Side-chain swaps in a minibinder for an Lrp/AsnC regulator

The target is an Lrp/AsnC family transcriptional regulator from Bacteroidota.

Target sequence: MTQLDATDIKILNVLQEEGRITNKALSEKLGLSTTPIFERMKRLEKDGVIAKYVALLNHKKIDRKLTVFVSISLKNHTRSYLEKFIEEMNQFKEVQEVYHIAGDFDYMLKIVTRDIETYQKFILANLSVNSNIAHVKSQFVLSRDKYTTAYKLDS

Starting minibinder, 71 residues: GSTVTIDDDNDISIDDGTISLDEDNNLVIDEPESQTEITYDIPDAVLEEFKKSGKKLTLDELFKLIESLID

Predicted complex (target, then binder):
């Protein structure tokens, strides 16, 4: 199990906000020389604490204005049917997140499309025809008032 | 498309009988050949405007109202 010391935590808190920060800038922020910072970052990457580096896009500027949270009930809950459902949802580019949830529904999806017309066509073509889906409930996102990928870590 | 109306008792009706409101005022769309229930949670602001006016709206018009609320 990977253990994180206080310096690791400081590095991770900065990287979660500034993924393109240079080792020099990080060295200046933390008051450490660049060599130990480089070595720690490489260990954190090798150990999988840092999973990957990606750009976050402004969804409105790439014509992805609609986000929908979608609750799904299935007819058959045996393992093979659940695995098939997950595999099918993972293939759709419009489906960004798939969650197995507790409660009245089995899954919650995050689906992103251009607009409601595009979303409705997606549902009818790909979900309503699925023989194991009993119910598709759509909740349209009206505004995204907070969005962050950062985990605040305590040292 | 389907046309949605609200009568004097605030009940919604449609021309083809595939669209209804459930007890929580979710829009339910049932296709006759499908075993899948499709529902849309309608924002209260849209539902209230529709009920106040007594307007007859198509499904497309209802979706356009919902889109007008998206920031």
């Amino acid at each position: 199990m990977t253990q994180l010391d206080a310096t690791d935590i400081k590095i991770l808190n900065v990287l979660q906000e500034e993924g393109r920060i240079t080792n020099k800038a990080l060295s200046e922020k933390l008051g450490l020389s660049t060599t130990p910072i480089f070595e720690r970052m490489k260990r954190l990457e090798k150990d999988g604490v840092i999973a990957k580096y990606v750009a976050l896009l402004n969804h409105k500027k790439i014509d992805r204005k609609l986000t929908v949270f979608v609750s799904i009930s299935l007819k058959n809950h045996t393992r093979s049917y659940l695995e098939k459902f997950i595999e099918e949802m993972n293939q759709f580019k419009e489906v960004q997140e798939v969650y197995h949830i507790a409660g009245d529904f089995d899954y919650m999806l995050k689906i992103v499309t251009r607009d409601i017309e595009t979303y409705q066509k997606f549902i009818l073509a790909n979900l309503s025809v699925n023989s194991n889906i009993a119910h598709v409930k759509s909740q349209f996102v009206l505004s995204r008032d907070k969005y962050t990928t950062a985990y605040k870590l305590d040292s | 498309g389907s046309t949605v109306t609200i009568d004097d008792d605030n009940d919604i009706s449609i021309d083809d009988g595939t669209i209804s409101l459930d007890e929580d005022n979710n829009l339910v769309i049932d296709e006759p050949e499908s075993q899948t229930e499709i529902t849309y949670d309608i924002p209260d602001a849209v539902l209230e405007e529709f009920k106040k006016s007594g307007k007859k709206l198509t499904l497309d018009e209802l979706f356009k109202l919902i889109e007008s609320l998206i920031d």

Every structure and effect described here comes from a computer prediction of the interface, not from a measurement.

Round 1. Would the binder's G17L/I38F/D41V variant be predicted to bind more weakly than the starting design, or more strongly?

Result: More strongly, most likely. Val41 keeps the backbone hydrogen bond that Asp41 makes with target Ser138, gives up a hydrogen bond to Gln139, and rests against both Lys137 and Gln139. On the binder's third strand, Ile38 only grazes the target, whereas Phe38 settles against its Ile123, Ser128 and Val136. Leu17 finds no lasting contact, and binder Thr36 loses its hold on target Ser128. Better nonpolar packing may explain the gain, though no single swap can claim it. This variant becomes the current lead.

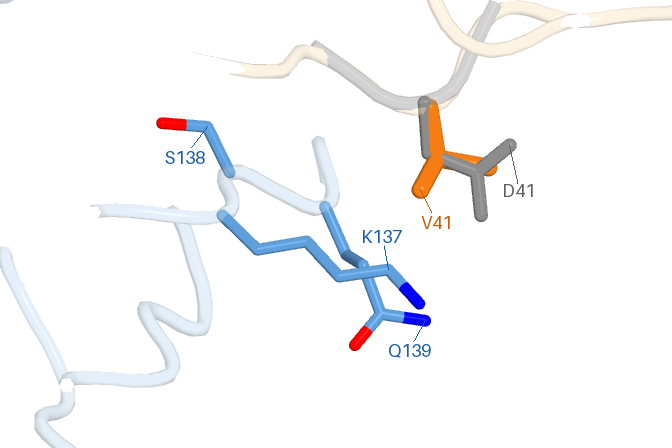
D41V beside target Lys137, Ser138 and Gln139, with the old side chain gray, the new one orange and target residues blue. The close-ups each come from a single predicted structure, whose polar contacts are dashed; some don't hold up in repeat predictions, and the text doesn't count them.

Round 2. With I6F/L69F, is predicted binding tightened or loosened relative to the current lead?

Result: Seemingly neither. Binder position 6 has no stable contact with the target as either isoleucine or phenylalanine. Position 69, on the binder's second helix, only brushes target Leu142, even with the larger ring. The extra hydrophobic bulk finds no new partner, and neither swap is kept.

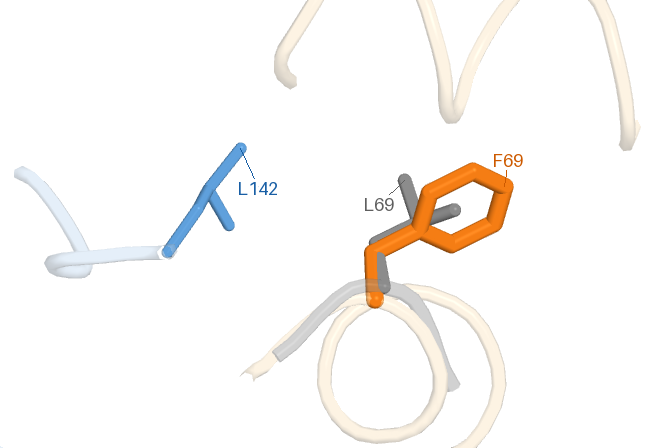
L69F beside target Leu142.

Round 3. In which direction does F38Y/P43W/F63K shift predicted affinity?

Result: Downward, likely by a lot, so the lead stands. In the lead, Phe38 lies against target Ile123, Ser128 and Val136, Pro43 against Leu142, and Phe63 against Ile116 and Gln120. The swaps bring a hydroxyl, a bulky ring and a positive charge to these largely nonpolar contacts. Any of them could do harm, but the variant cannot be placed reliably on the target, so its contacts are unknown.

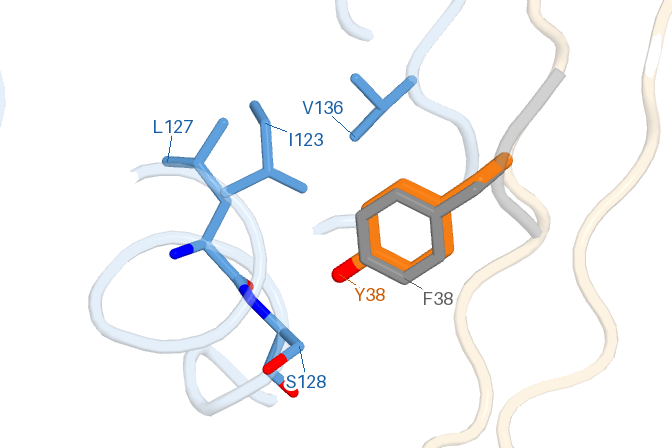
F38Y among target Ile123, Leu127, Ser128 and Val136.

Round 4. Should we expect I12S/I70M to bind more weakly than the current lead, or more strongly?

Result: Probably neither; the predictions are roughly equal. Binder Met70 keeps the contact that isoleucine has with target Leu142 and also reaches Leu66. Meanwhile, binder Asp71 comes near the similarly charged target Asp145, which might offset any benefit. Binder position 12 has no regular partner before or after. Both swaps are dropped.

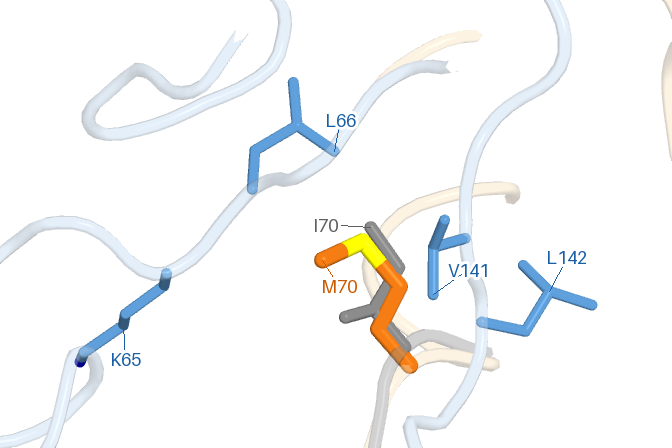
I70M with target Lys65, Leu66, Val141 and Leu142.

Round 5. Does T5Q/E37Y/T39W tighten or loosen modelled binding?

Result: Loosened greatly, by the look of it. The binder's third strand still pairs with the target's backbone at Ala134, Val136 and Ser138. Tyr37 leans on target His135 just as Glu37 does, and binder position 5 stays out of the interface. The clearest change is at 39, where tryptophan adds contacts with target Phe105 and Lys137 but loses threonine's hydrogen bond to His135. A small polar side chain may suit this spot better than a broad ring, although the swap is not tested alone. The lead is unchanged.

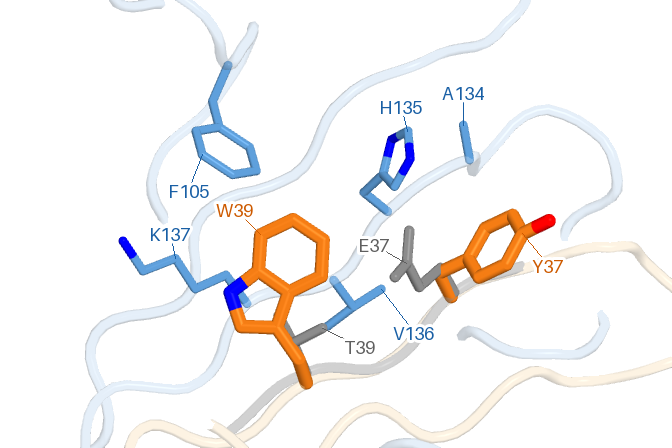
T39W/E37Y with target Phe105 and Ala134 through Lys137.

Round 6. Which way does Q35D/T39N/P43V move computed affinity?

Result: Downward; it likely drops steeply, and the swaps are discarded. No dependable bound arrangement emerges, so only the lead's contacts offer clues. Its Gln35 just skims target Lys75 and Ala134, while Thr39 hydrogen bonds to target His135 and Pro43 meets target Leu142. Asparagine generally favors strands less than threonine does, which could contribute, but replacing the rigid proline may matter too.

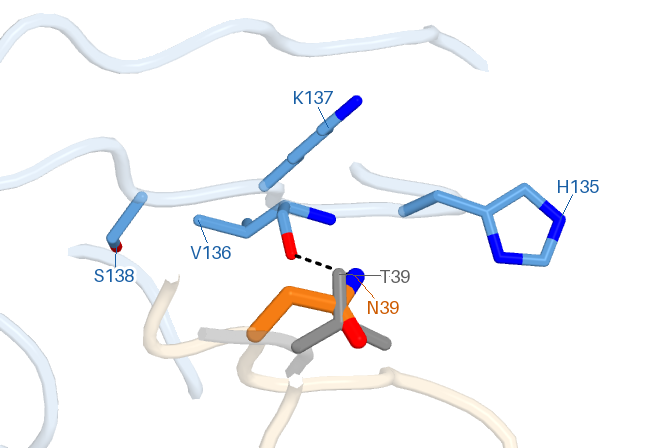
T39N opposite target His135 through Ser138.

Round 7. Would D7L/L69H be modelled as a weaker binder than the current lead, or a stronger one?

Result: Probably about equal. Binder position 7 makes no persistent target contact, charged or not, and His69 only grazes target Leu142, as leucine does. With phenylalanine also tolerated, position 69 looks peripheral. The lead stays.

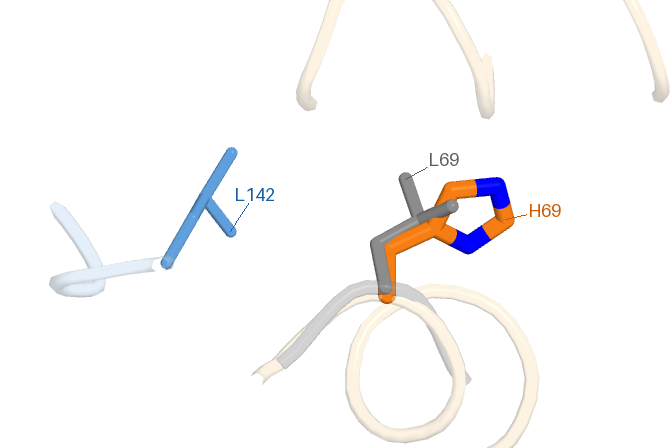
L69H beside target Leu142.

Round 8. With I12M/Q35K/E37N, is predicted binding tightened or loosened?

Result: Neither, it seems. Binder Met12 gains a contact with target Leu124, to no evident net benefit, and Lys35 remains at the fringe of target Lys75 and Ala134. Asn37 preserves the backbone bonds to target Ala134 and Val136 and the contact with His135. Backbone bonds do not require a particular side chain, which may explain the tolerance. Nothing is carried forward.

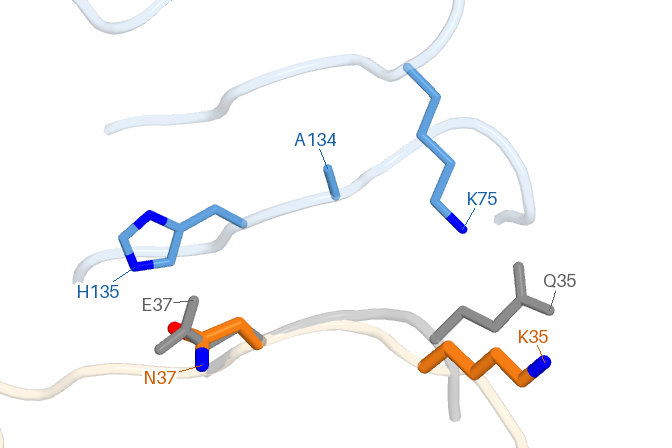
E37N/Q35K near target Lys75, Ala134 and His135.

Round 9. In which direction should Y40T/V41S/E67I shift predicted affinity?

Result: Downward; affinity likely drops. Binder Thr40 still touches target Phe140 but lacks tyrosine's contact with Ser138. Ser41 retains its backbone bond while losing valine's packing against target Lys137 and Gln139. Ile67 removes a negative charge near target Asp115, but also a hydrogen bond to the backbone of target Ile116, and binder Ile66 slips away from that same residue. Together these losses plausibly outweigh the relief from repulsion. The lead holds.

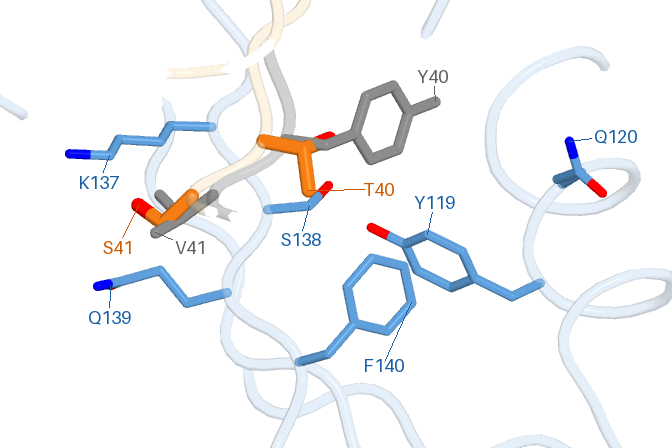
V41S/Y40T with target Tyr119, Gln120 and Lys137 through Phe140.

Round 10. Is T39E/F63K expected to bind more weakly than the current lead, or more strongly?

Result: Much more weakly, most likely, so it is set aside. Binder Glu39 still hydrogen bonds to target His135, though its packing moves from His135 to Lys137. Binder Lys63 touches target Ile116 and forms a hydrogen bond with Gln120, where phenylalanine lies against both. The contacts look respectable, but a charged, flexible chain is probably a poor substitute for a ring beside Ile116. Either swap, or both, could be responsible.

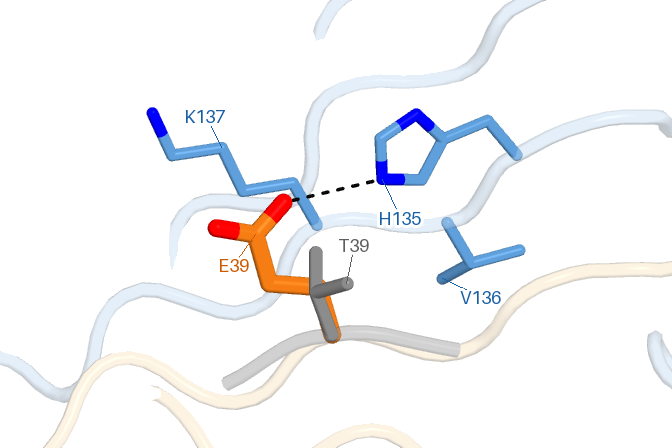
T39E opposite target His135, Val136 and Lys137.

Round 11. Does T36G/F38I tighten or loosen computed binding?

Result: Seemingly neither. Binder Gly36 loses threonine's hydrogen bond and close contact with target Ile133, and Ile38 holds on to target Ile123 and Ser128 but not Val136. However, binder Gln35 now hydrogen bonds through its backbone to target Lys75 and Ser128 and nestles against Val129. Glycine's flexibility may let the loop adjust and compensate. The lead keeps Thr36 and Phe38.

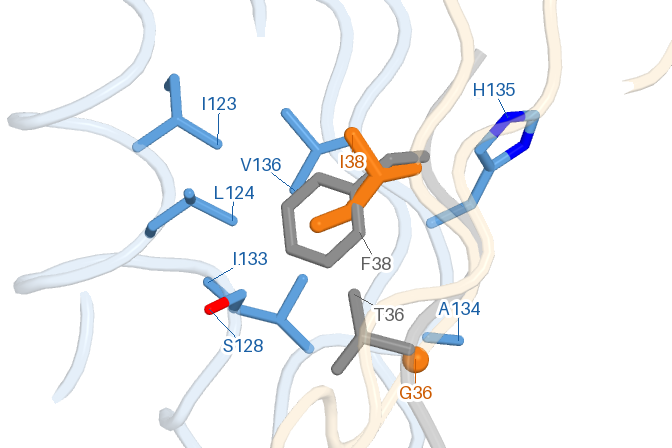
F38I/T36G with target Ile123, Leu124, Ser128 and Ile133 through Val136.

Round 12. Which way does E37D/V41L/F63L send predicted affinity?

Result: Downward, in all likelihood. Binder Asp37 and Leu41 keep the same partners as the residues they replace, while Leu63 reaches target Ile116 but no longer Gln120. That suggests phenylalanine's broad face matters as well as its hydrophobicity. Aspartate and leucine are also less inclined to form strands than glutamate and valine, respectively, so the cost may be shared. None of the swaps is kept.

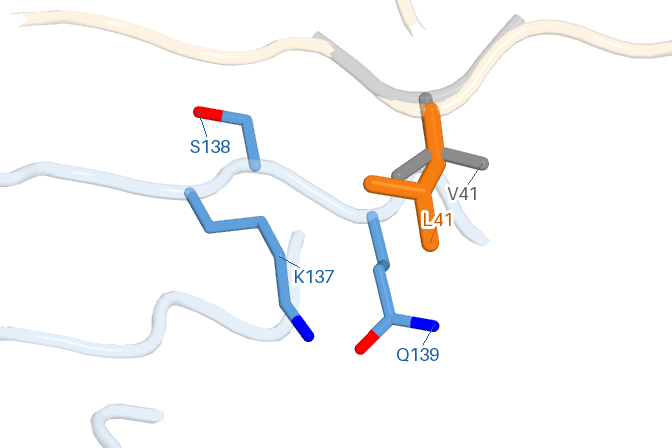
V41L beside target Lys137, Ser138 and Gln139.

Round 13. Would F63D/I70M be predicted to bind more weakly than the current lead, or more strongly?

Result: Far more weakly, most likely, and the lead remains. The modelled complex is too uncertain to read contacts from. Since Met70 is tolerated in round 4, suspicion falls on binder Asp63, which replaces the ring covering target Ile116 and Gln120 with a short, charged group that is costly to bury.

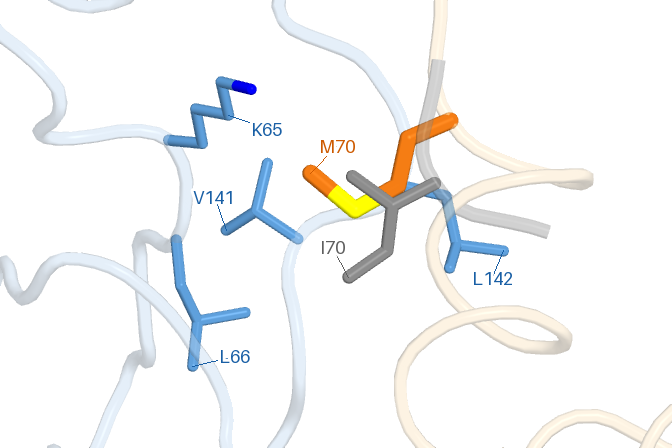
I70M near target Lys65, Leu66, Val141 and Leu142.

Round 14. With Y40G/V41I/L69F, is modelled binding tightened or loosened?

Result: Loosened sharply, by the look of it, with no trustworthy placement on the target. Glycine removes the binder ring that lies against target Ser138 and Phe140, and it tends to destabilize strands. That makes Y40G the likeliest cause, as Phe69 is tolerated in round 2 and V41I is a conservative change, but this remains an inference. The swaps are dropped.

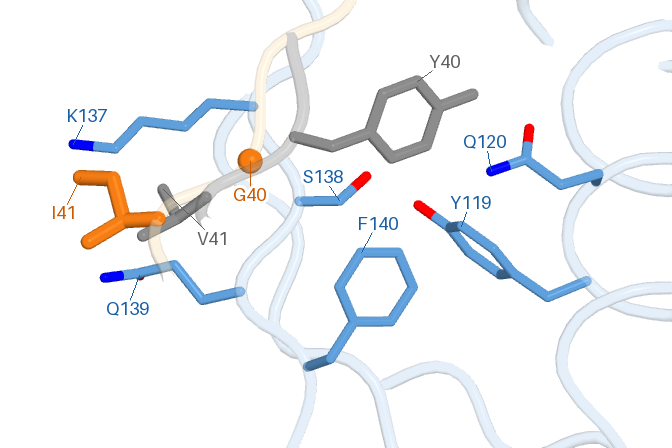
V41I/Y40G with target Tyr119, Gln120 and Lys137 through Phe140.

Round 15. In which direction does T36V/Y40H shift computed affinity?

Result: Upward; affinity likely rises. Binder His40 keeps a ring against target Ser138 and Phe140 and adds hydrogen bonds to Gln120 and Ser138, which seems to suit this partly polar site. Val36 gives up threonine's hydrogen bond to the backbone of target Ile133 but fits against both Ile133 and Ser128. Binder Glu31 also comes to rest on target Leu124. The two swaps cannot be credited separately, and both join the current lead.

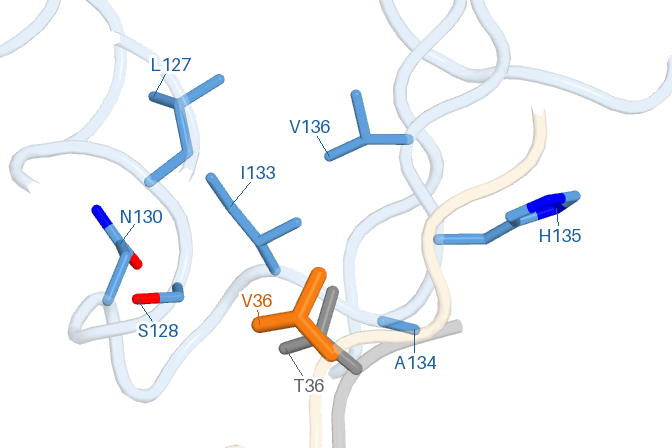
T36V among target Leu127, Ser128, Asn130 and Ile133 through Val136.

Round 16. Is T39E/D71Q predicted to bind more weakly than this new lead, or more strongly?

Result: More weakly, most likely, so neither swap stays. Binder Gln71 reproduces aspartate's contacts with target Lys60, Leu142 and Ser143. Glu39 maintains the strand pairing and the hydrogen bond to target His135, and adds a contact with Lys137. The contacts do not explain the loss, although every variant that replaces Thr39 fares worse.

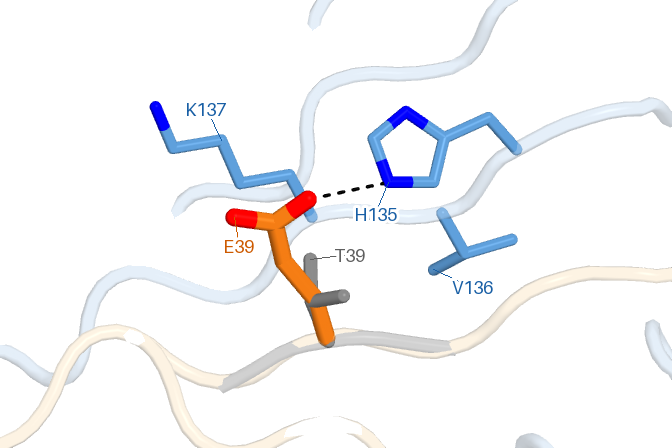
T39E beside target His135, Val136 and Lys137.

The best design overall is the lead from round 15. It carries G17L/T36V/I38F/Y40H/D41V and is predicted to bind far better than the starting design, with a confidently modelled interface.

Final sequence: GSTVTIDDDNDISIDDLTISLDEDNNLVIDEPESQVEFTHVIPDAVLEEFKKSGKKLTLDELFKLIESLID

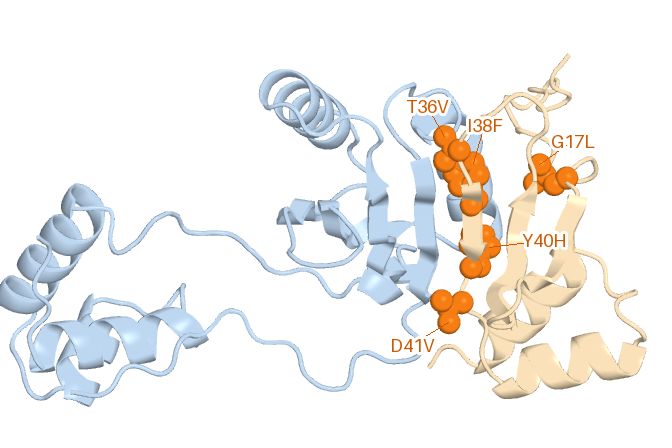
The whole final complex, with the target pale blue, the binder pale orange and side chains that differ from the start as orange spheres.

The predictions favor a binder whose residues 37 to 41 pair, backbone to backbone, with the target strand from Ala134 to Ser138. Along that stretch they favor a hydrophobic residue at 38 facing target Ile123, a small threonine at 39 bonding to target His135, a ring at 40 against target Phe140, and valine at 41 against target Lys137 and Gln139. The best combination has a hydrogen-bonding histidine as that ring, together with valine at 36. On the binder's second helix, they favor Phe63 covering target Ile116 and Gln120, supported by Ile66 and Glu67, while binder Pro43 and Ile70 meet target Leu142.

The predictions argue against a charged or smaller residue at binder position 63, removing the ring at 40, and replacing Thr39 with tryptophan, asparagine or glutamate, though each of these lessons comes from combined swaps. Variants with changes at binder positions 6, 7, 12, 69 and 70 show no predicted gain, even when they add a contact.